Changing a nanobody against a YraN family protein

A phenylalanine just short of the C terminus stood out on this target, a bacterial YraN family protein. It lay beside a short strand and a helix, in the patch covered by the starting nanobody.

Target sequence: MFWNKKAQGGSLKAGQWGESQALQYLTRSGYTIITTNYRKRYGEIDIIAQIDELLVFIEVKYRTRQDYGSALEAVDWRKQQRICKVALAYLQSHNCGDCSARFDVIAVYPAEGRGILQQEARIEHIENAFDFCL

Starting nanobody: QVQLVESGGGLVQPGGSLRLSCAASGFLISDSLMGWYRQAPGKQRELVARFIGRTTIIYADSVKGRFTISGDNAKNTVYLQMNSLKPEDTAVYYCNALRIRRGGVFRFRLYWGQGTQVTVSS

Predicted complex (target, then binder):
Amino acid sequence: MFWNKKAQGGSLKAGQWGESQALQYLTRSGYTIITTNYRKRYGEIDIIAQIDELLVFIEVKYRTRQDYGSALEAVDWRKQQRICKVALAYLQSHNCGDCSARFDVIAVYPAEGRGILQQEARIEHIENAFDFCL
Amino acid sequence: QVQLVESGGGLVQPGGSLRLSCAASGFLISDSLMGWYRQAPGKQRELVARFIGRTTIIYADSVKGRFTISGDNAKNTVYLQMNSLKPEDTAVYYCNALRIRRGGVFRFRLYWGQGTQVTVSS
């Protein structure tokens, strides 16, 4: 089992592809992308976007199989806390003295199967995936 | 009507200590994330210390180990204990409250006090 080298390389490539698919979906859905991979020492947010006057902090999940149980699994509590901390830092640094926001999850699934629609991504977009938890 | 009133500033010699207080009214500090910022003349306002969660506090690197933020829910007051003060700590210190109305869509609001002057000099 050699997941360290292959998992890191494969995970990075899959994560980059998953993020790209999420960005395309969001753009088609009318979102304005503000930034990606907003990082602090204590965590990161994959995508920060805006729709109308609403800020949306987005966690992107890349799935390799059909894990419908995992679509019902929320981001775990510790990850939620880290995301909330980073969102606070963003809001403070960008002069958001009075703004509305939410947390979303986008799950990206590569298409499996054969035929003319091979390898099309499937997107599950869960709005309000978790509440502000700090 | 939210109000934050800072006090405890003053003139102090290098190496000295001060404790700043921020009395809050119109909301409970237990429902907020409180913080302290400072602004020296001709400089931008900068973070000193703040709560970003129930268990997490951020300090500016320049004050770590010397300054401590704390709160007293019964008095609805947040404090900044400043030890080993240096001339570069001279600034107006501002209390800040971050209030968040929870829900799937949450609302984020910042409130500021009027500030208290701290001067560190011989």

Structures and outcomes were all computed, with each change's effect inferred from a predicted interface and never measured. Numbering is sequential along each chain, not an antibody scheme. Every change was to the binder, and each candidate was compared with the reference, the best design up to then.

The first candidate made F106L and R107A in CDR3. F106 had paired backbones with the target's A101 and packed on its F132, while R107 formed a salt bridge with its D98. Per the model, the changes probably lowered affinity. No reliable pose emerged, so the contacts could not explain why.

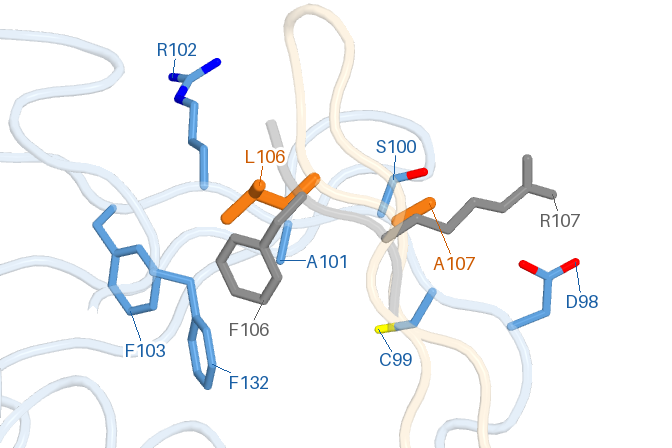
F106L and R107A near the target's D98, A101 and F132, with old side chains gray, new ones orange and target residues blue. In every panel, a dashed line is a polar contact in that particular model; the text goes by what most predictions agree on, which may be fewer bonds.

Next came R50Y in CDR2 and G104Y in CDR3, where the old residues only grazed the target's Q92 and its region around N128, respectively. With these made, predicted affinity was preserved. Y50 leaned on the target's L88 and Y104 made a backbone hydrogen bond to its N128, but packing lost elsewhere may have offset both.

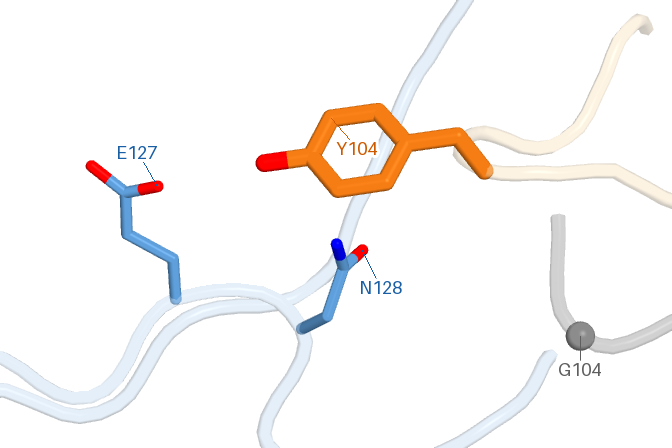
G104Y by the target's E127 and N128, with the old binder overlaid on the new pose.

R107E reversed the charge facing the target's D98, and L110K replaced a leucine backbone-bonded to its G97. Binding held steady, per the model. The salt bridge disappeared, while K110 hydrogen-bonded to the backbone of the target's L91 and H94. The bridge was apparently dispensable, or compensated for.

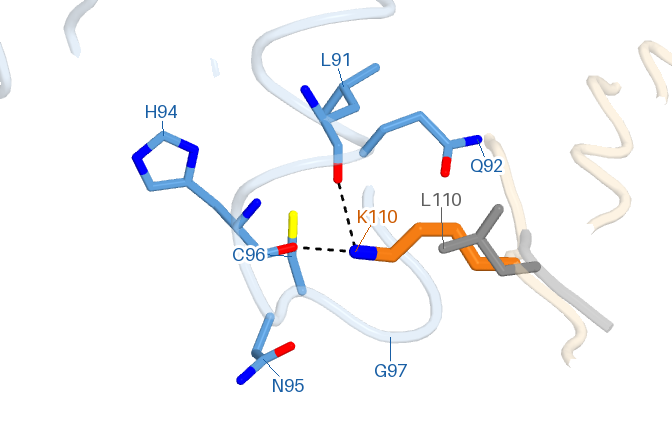
L110K near the target's L91, Q92, H94 and G97.

I58D altered a CDR2 residue resting on the target's Y42, and F106N removed the ring lying on its A101 and F132. Introduced together, they greatly improved predicted binding, and this became the reference. D58 hydrogen-bonded to Y42, while N106 kept the backbone pairing and added a hydrogen bond to the target's D131. The binder's R50 also engaged the helix at A89 and S93. Giving polar target groups hydrogen-bonding partners probably helped, though neither change was tested alone.

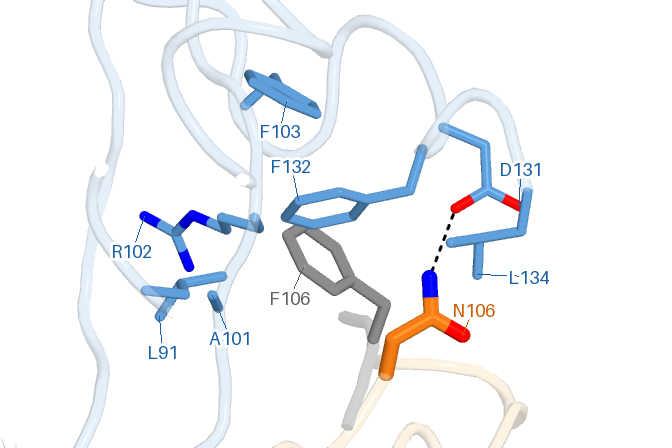
F106N beside the target's A101, D131 and F132.

I57L changed a CDR2 residue with no lasting contact, and F108L a CDR3 ring set among the target's L91, A101 and F132. Relative to the reference, this candidate was expected to bind worse. L57 reached the target's Y42 and K85, but L108 no longer touched A101, and a salt bridge from the binder's R102 to the target's D131 broke. Leucine may have filled the hydrophobic hollow less well.

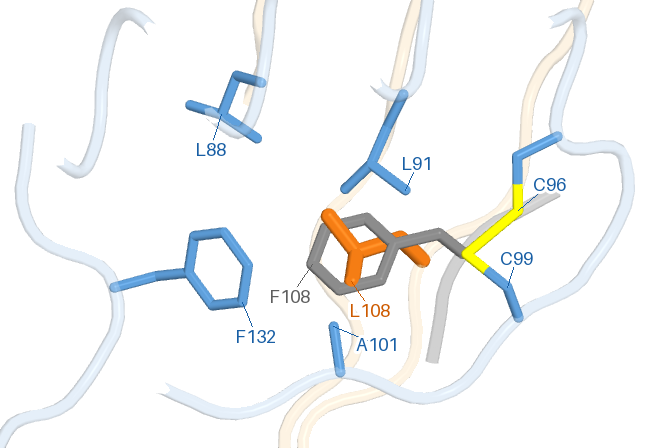
F108L among the target's L91, C99, A101 and F132.

F108L was then paired with I52L, at a CDR2 residue lying against the target's K85 and A89. The modelled interaction suffered. L52 moved to the target's L88 and L134. L108 kept the ring's partners, yet the bridge to D131 broke again, suggesting that the shape at 108 influenced neighbouring contacts.

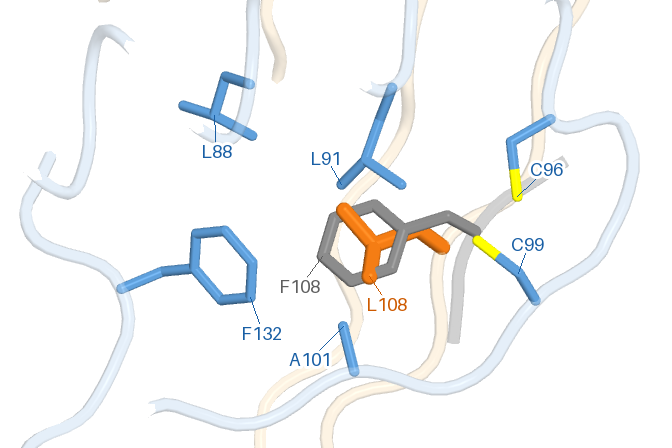
F108L with the target's L88, L91, A101 and F132.

N106Q lengthened the amide bonded to the target's D131, and L110F enlarged a residue touching its Q92. Per the model, affinity probably fell sharply. F110 spread onto the target's L91 and C96, but both Q106 and the binder's R102 were left without bonds to D131. Glutamine may have been too long for that arrangement.

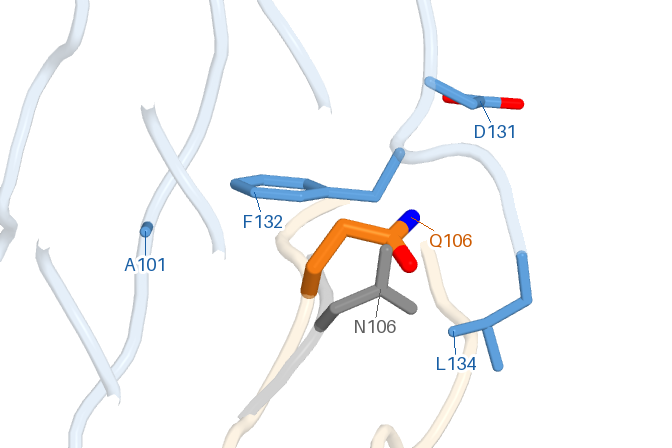
N106Q near the target's A101, D131 and F132.

R102I removed the arginine bridging to the target's D131, and F108H swapped the ring between its L91 and F132. Here predicted affinity dropped a long way. I102 packed on the target's F132 and L134, H108 lost A101 and F132, and the binder's N106 released D131. Losing a charge partner and putting a polar ring in a greasy hollow were both plausible costs.

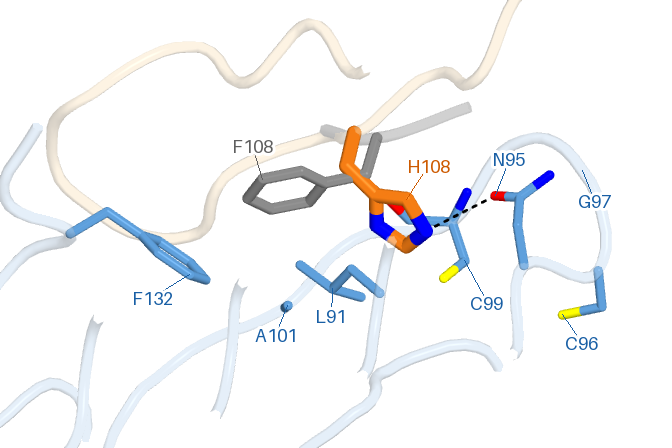
F108H among the target's L91, C99, A101 and F132.

R50Y returned with D58G. By now R50 was hydrogen-bonded to the target's S93, and D58 to its Y42. Binding fell steeply, per the model. The pose shifted, Y50 merely brushed the target's K85, and G58 had no stable contact, suggesting that one or both old residues had anchored CDR2.

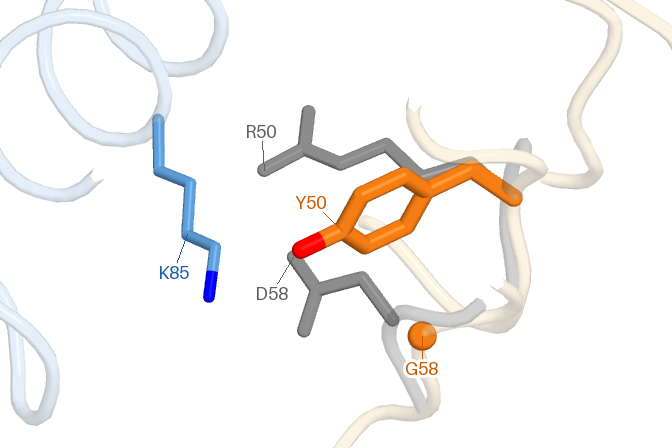
R50Y and D58G near the target's K85, with the old binder overlaid on the new pose.

Another candidate combined I52L, at the contact with the target's K85 and A89, and R109P, where arginine lay on its G97 and D98. The pair had no clear effect on predicted binding. L52 again reached the target's L88 and L134, and P109 stayed against D98, so a positive charge at 109 seemed unnecessary.

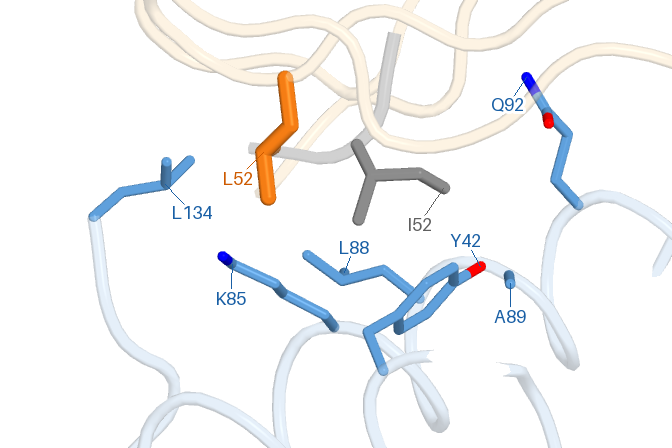
I52L near the target's K85, L88, A89 and L134.

I52V shortened that same CDR2 side chain, while T56R replaced a threonine hydrogen-bonded to the target's K85. Against the reference, the candidate was predicted to bind much worse. Both new residues touched the target's Y42, but R56 sat close to its R41. Charge repulsion was a likely contributor.

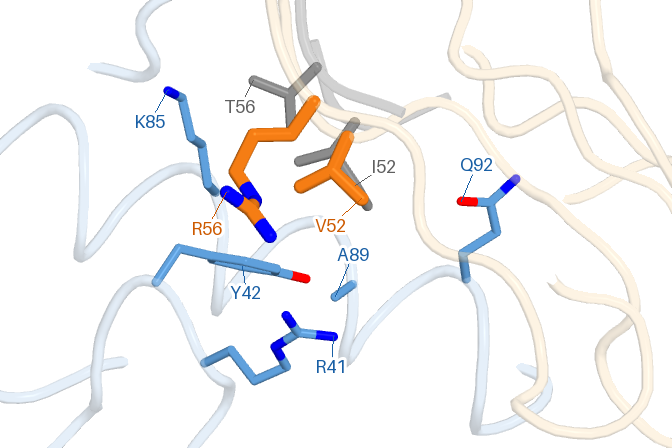
I52V and T56R by the target's R41, Y42 and K85.

R50V and D58V replaced the side chains bonded to the target's S93 and Y42. The computed interaction suffered badly. The binder shifted, with V50 hardly reaching the target's L88 and V58 resting on its K85. Valine could supply neither hydrogen bond, which probably mattered.

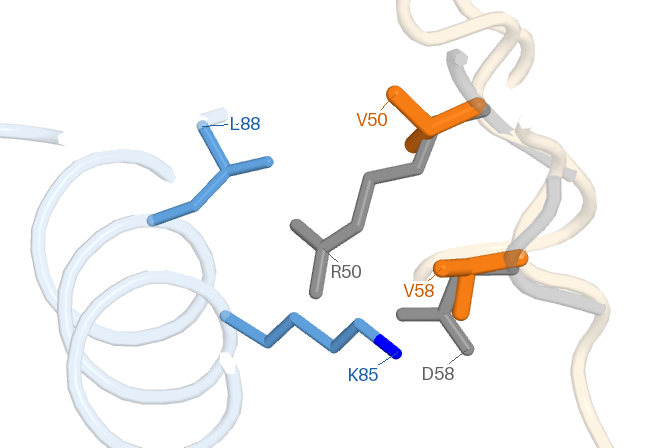
R50V and D58V near the target's K85 and L88, with the old binder overlaid on the new pose.

L33G removed a CDR1 side chain from the target's L88, and F108M replaced the ring against its L91, A101 and F132. According to the model, affinity probably declined heavily. G33 lost L88, and although M108 kept the ring's partners, the binder's R102 lost its bridge to D131. Either the missing leucine or the flexible methionine could have been responsible.

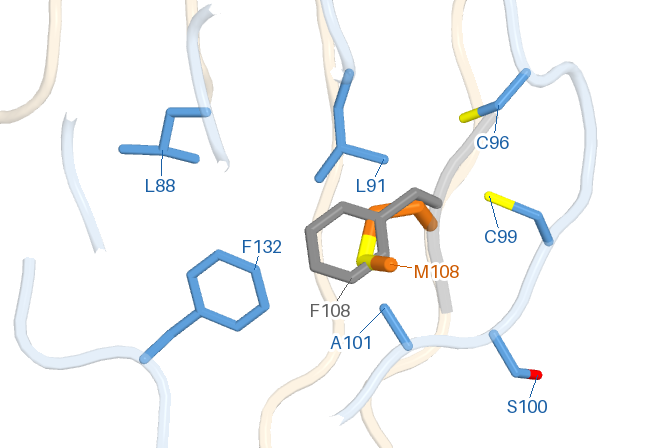
F108M among the target's L91, C99, A101 and F132.

D58V removed the hydrogen bond to the target's Y42, and F108Y added a hydroxyl to the ring touching its L91. With both in place, expected affinity plunged. V58 moved to the target's K85, Y108 lost L91, and the binder's R50 came off A89 and S93. This hinted that D58 helped hold R50 in position, though the tyrosine may also have fitted poorly.

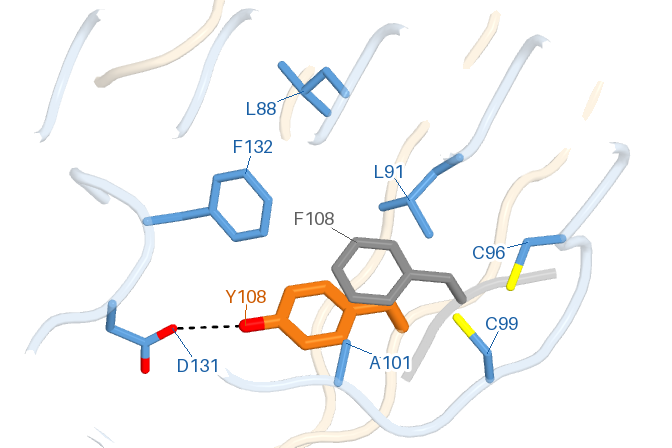
F108Y near the target's L91, A101 and F132.

I52L and I57L were then combined. I52 had lain on the target's K85 and A89, while I57 had no consistent partner. Binding rose, per the model, making this the new reference. L52 took the target's L88 and L134, L57 covered its Y42 and K85, and the binder's Y37 and R50 hydrogen-bonded to its Q92. The leucines seemed complementary, with L57 covering the lysine that L52 left, and this time F108 was intact.

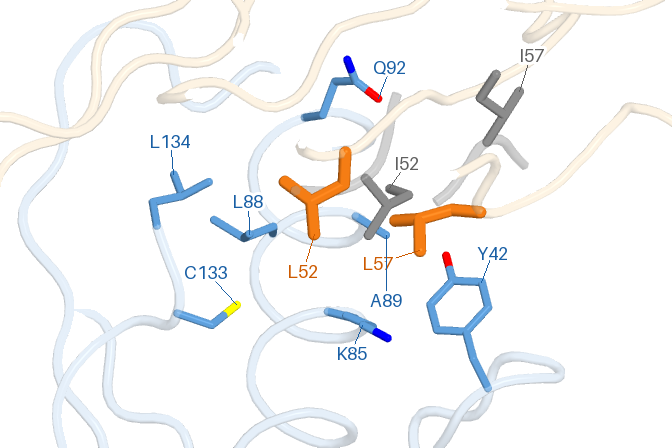
I52L and I57L against the target's Y42, K85, L88 and L134.

T55E changed a CDR2 residue with no steady partner, while F108L again replaced the ring on the target's L91, A101 and F132. Together they impaired predicted binding. E55 gained a salt bridge with the target's K85, but the binder's R102 and N106 both lost D131, which probably outweighed it.

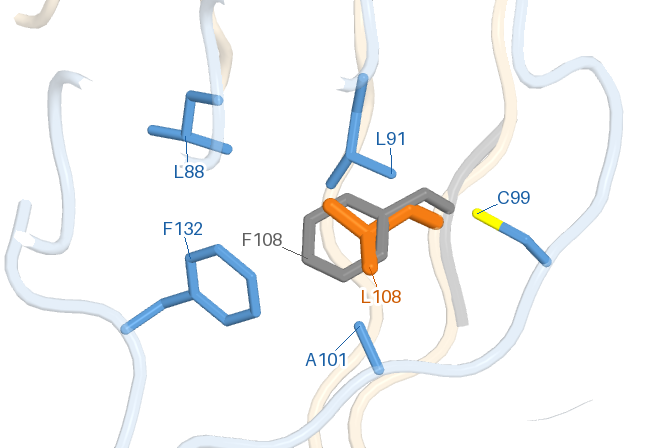
F108L beside the target's L91, C99, A101 and F132.

F108L was also tried with I100L, at a CDR3 residue touching the target's F132 and L134. Compared with the reference, the candidate was predicted to bind less well. L100 lost L134, L108 lost the target's A101, and the bridge to D131 broke, as it had in every F108L candidate. The recurrence pointed toward the missing ring.

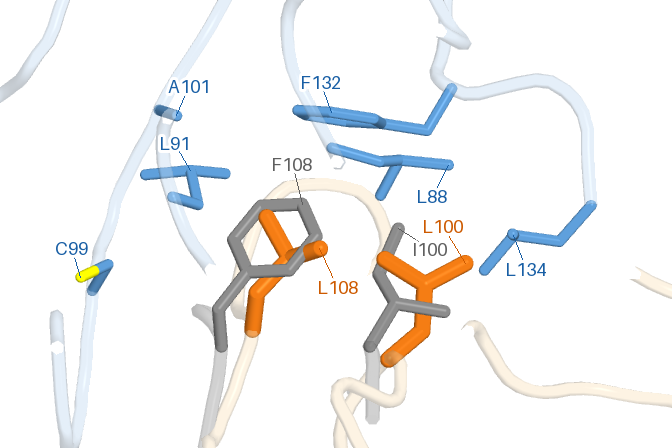
F108L and I100L around the target's A101, F132 and L134.

R50Y and L110Y replaced an arginine bonded to the target's Q92 and S93 and a leucine touching its Q92, N95 and G97. The predicted interaction weakened. Y110 found backbone hydrogen bonds with the target's L91 and D98, but Y50 only packed on its A89 and Q92. Losing the arginine's hydrogen bonds probably hurt, which would explain why R50Y was tolerated before they had formed.

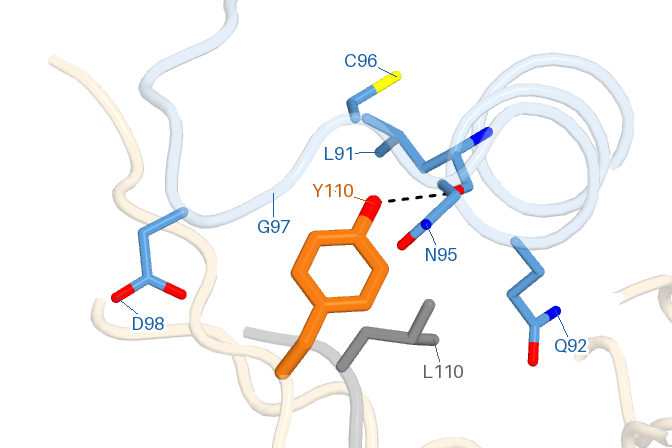
L110Y near the target's L91, G97 and D98.

The best design overall carried I52L, I57L, I58D and F106N. It had a confidently modelled interface and was predicted to bind far better than the start.

Final nanobody: QVQLVESGGGLVQPGGSLRLSCAASGFLISDSLMGWYRQAPGKQRELVARFLGRTTLDYADSVKGRFTISGDNAKNTVYLQMNSLKPEDTAVYYCNALRIRRGGVNRFRLYWGQGTQVTVSS

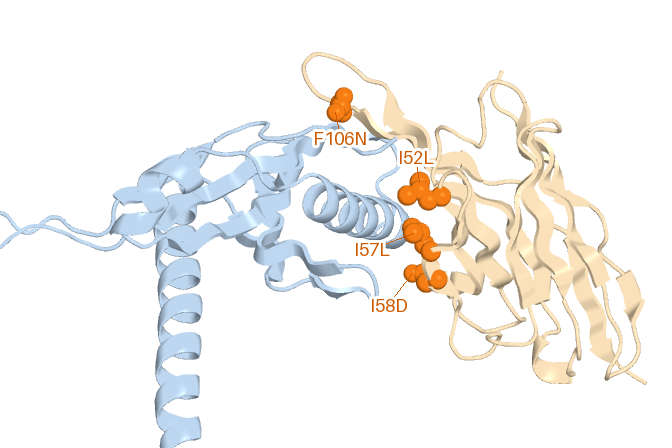
The final complex, with the target pale blue, the binder pale orange and side chains differing from the start as orange spheres.

Since changes always came in pairs, the lessons for single positions remained inferences. In CDR3, the predictions favored backbone pairing with the target's C99 and A101, phenylalanine at 108 against its L91 and F132, and arginine at 102 with asparagine at 106 to hold its D131. In CDR2, they favored aspartate at 58 for the target's Y42, arginine at 50 for its Q92 and S93, and leucines together at 52 and 57. Hydrophobic binder residues at 33 and 100 completed the packing on the target's L88, F132 and L134, while the arginines at 107 and 109 looked more negotiable. The predictions argued against replacing F108, lengthening N106, removing the hydrogen-bonding side chains at 50 and 58, or placing a positive charge at 56 beside the target's R41.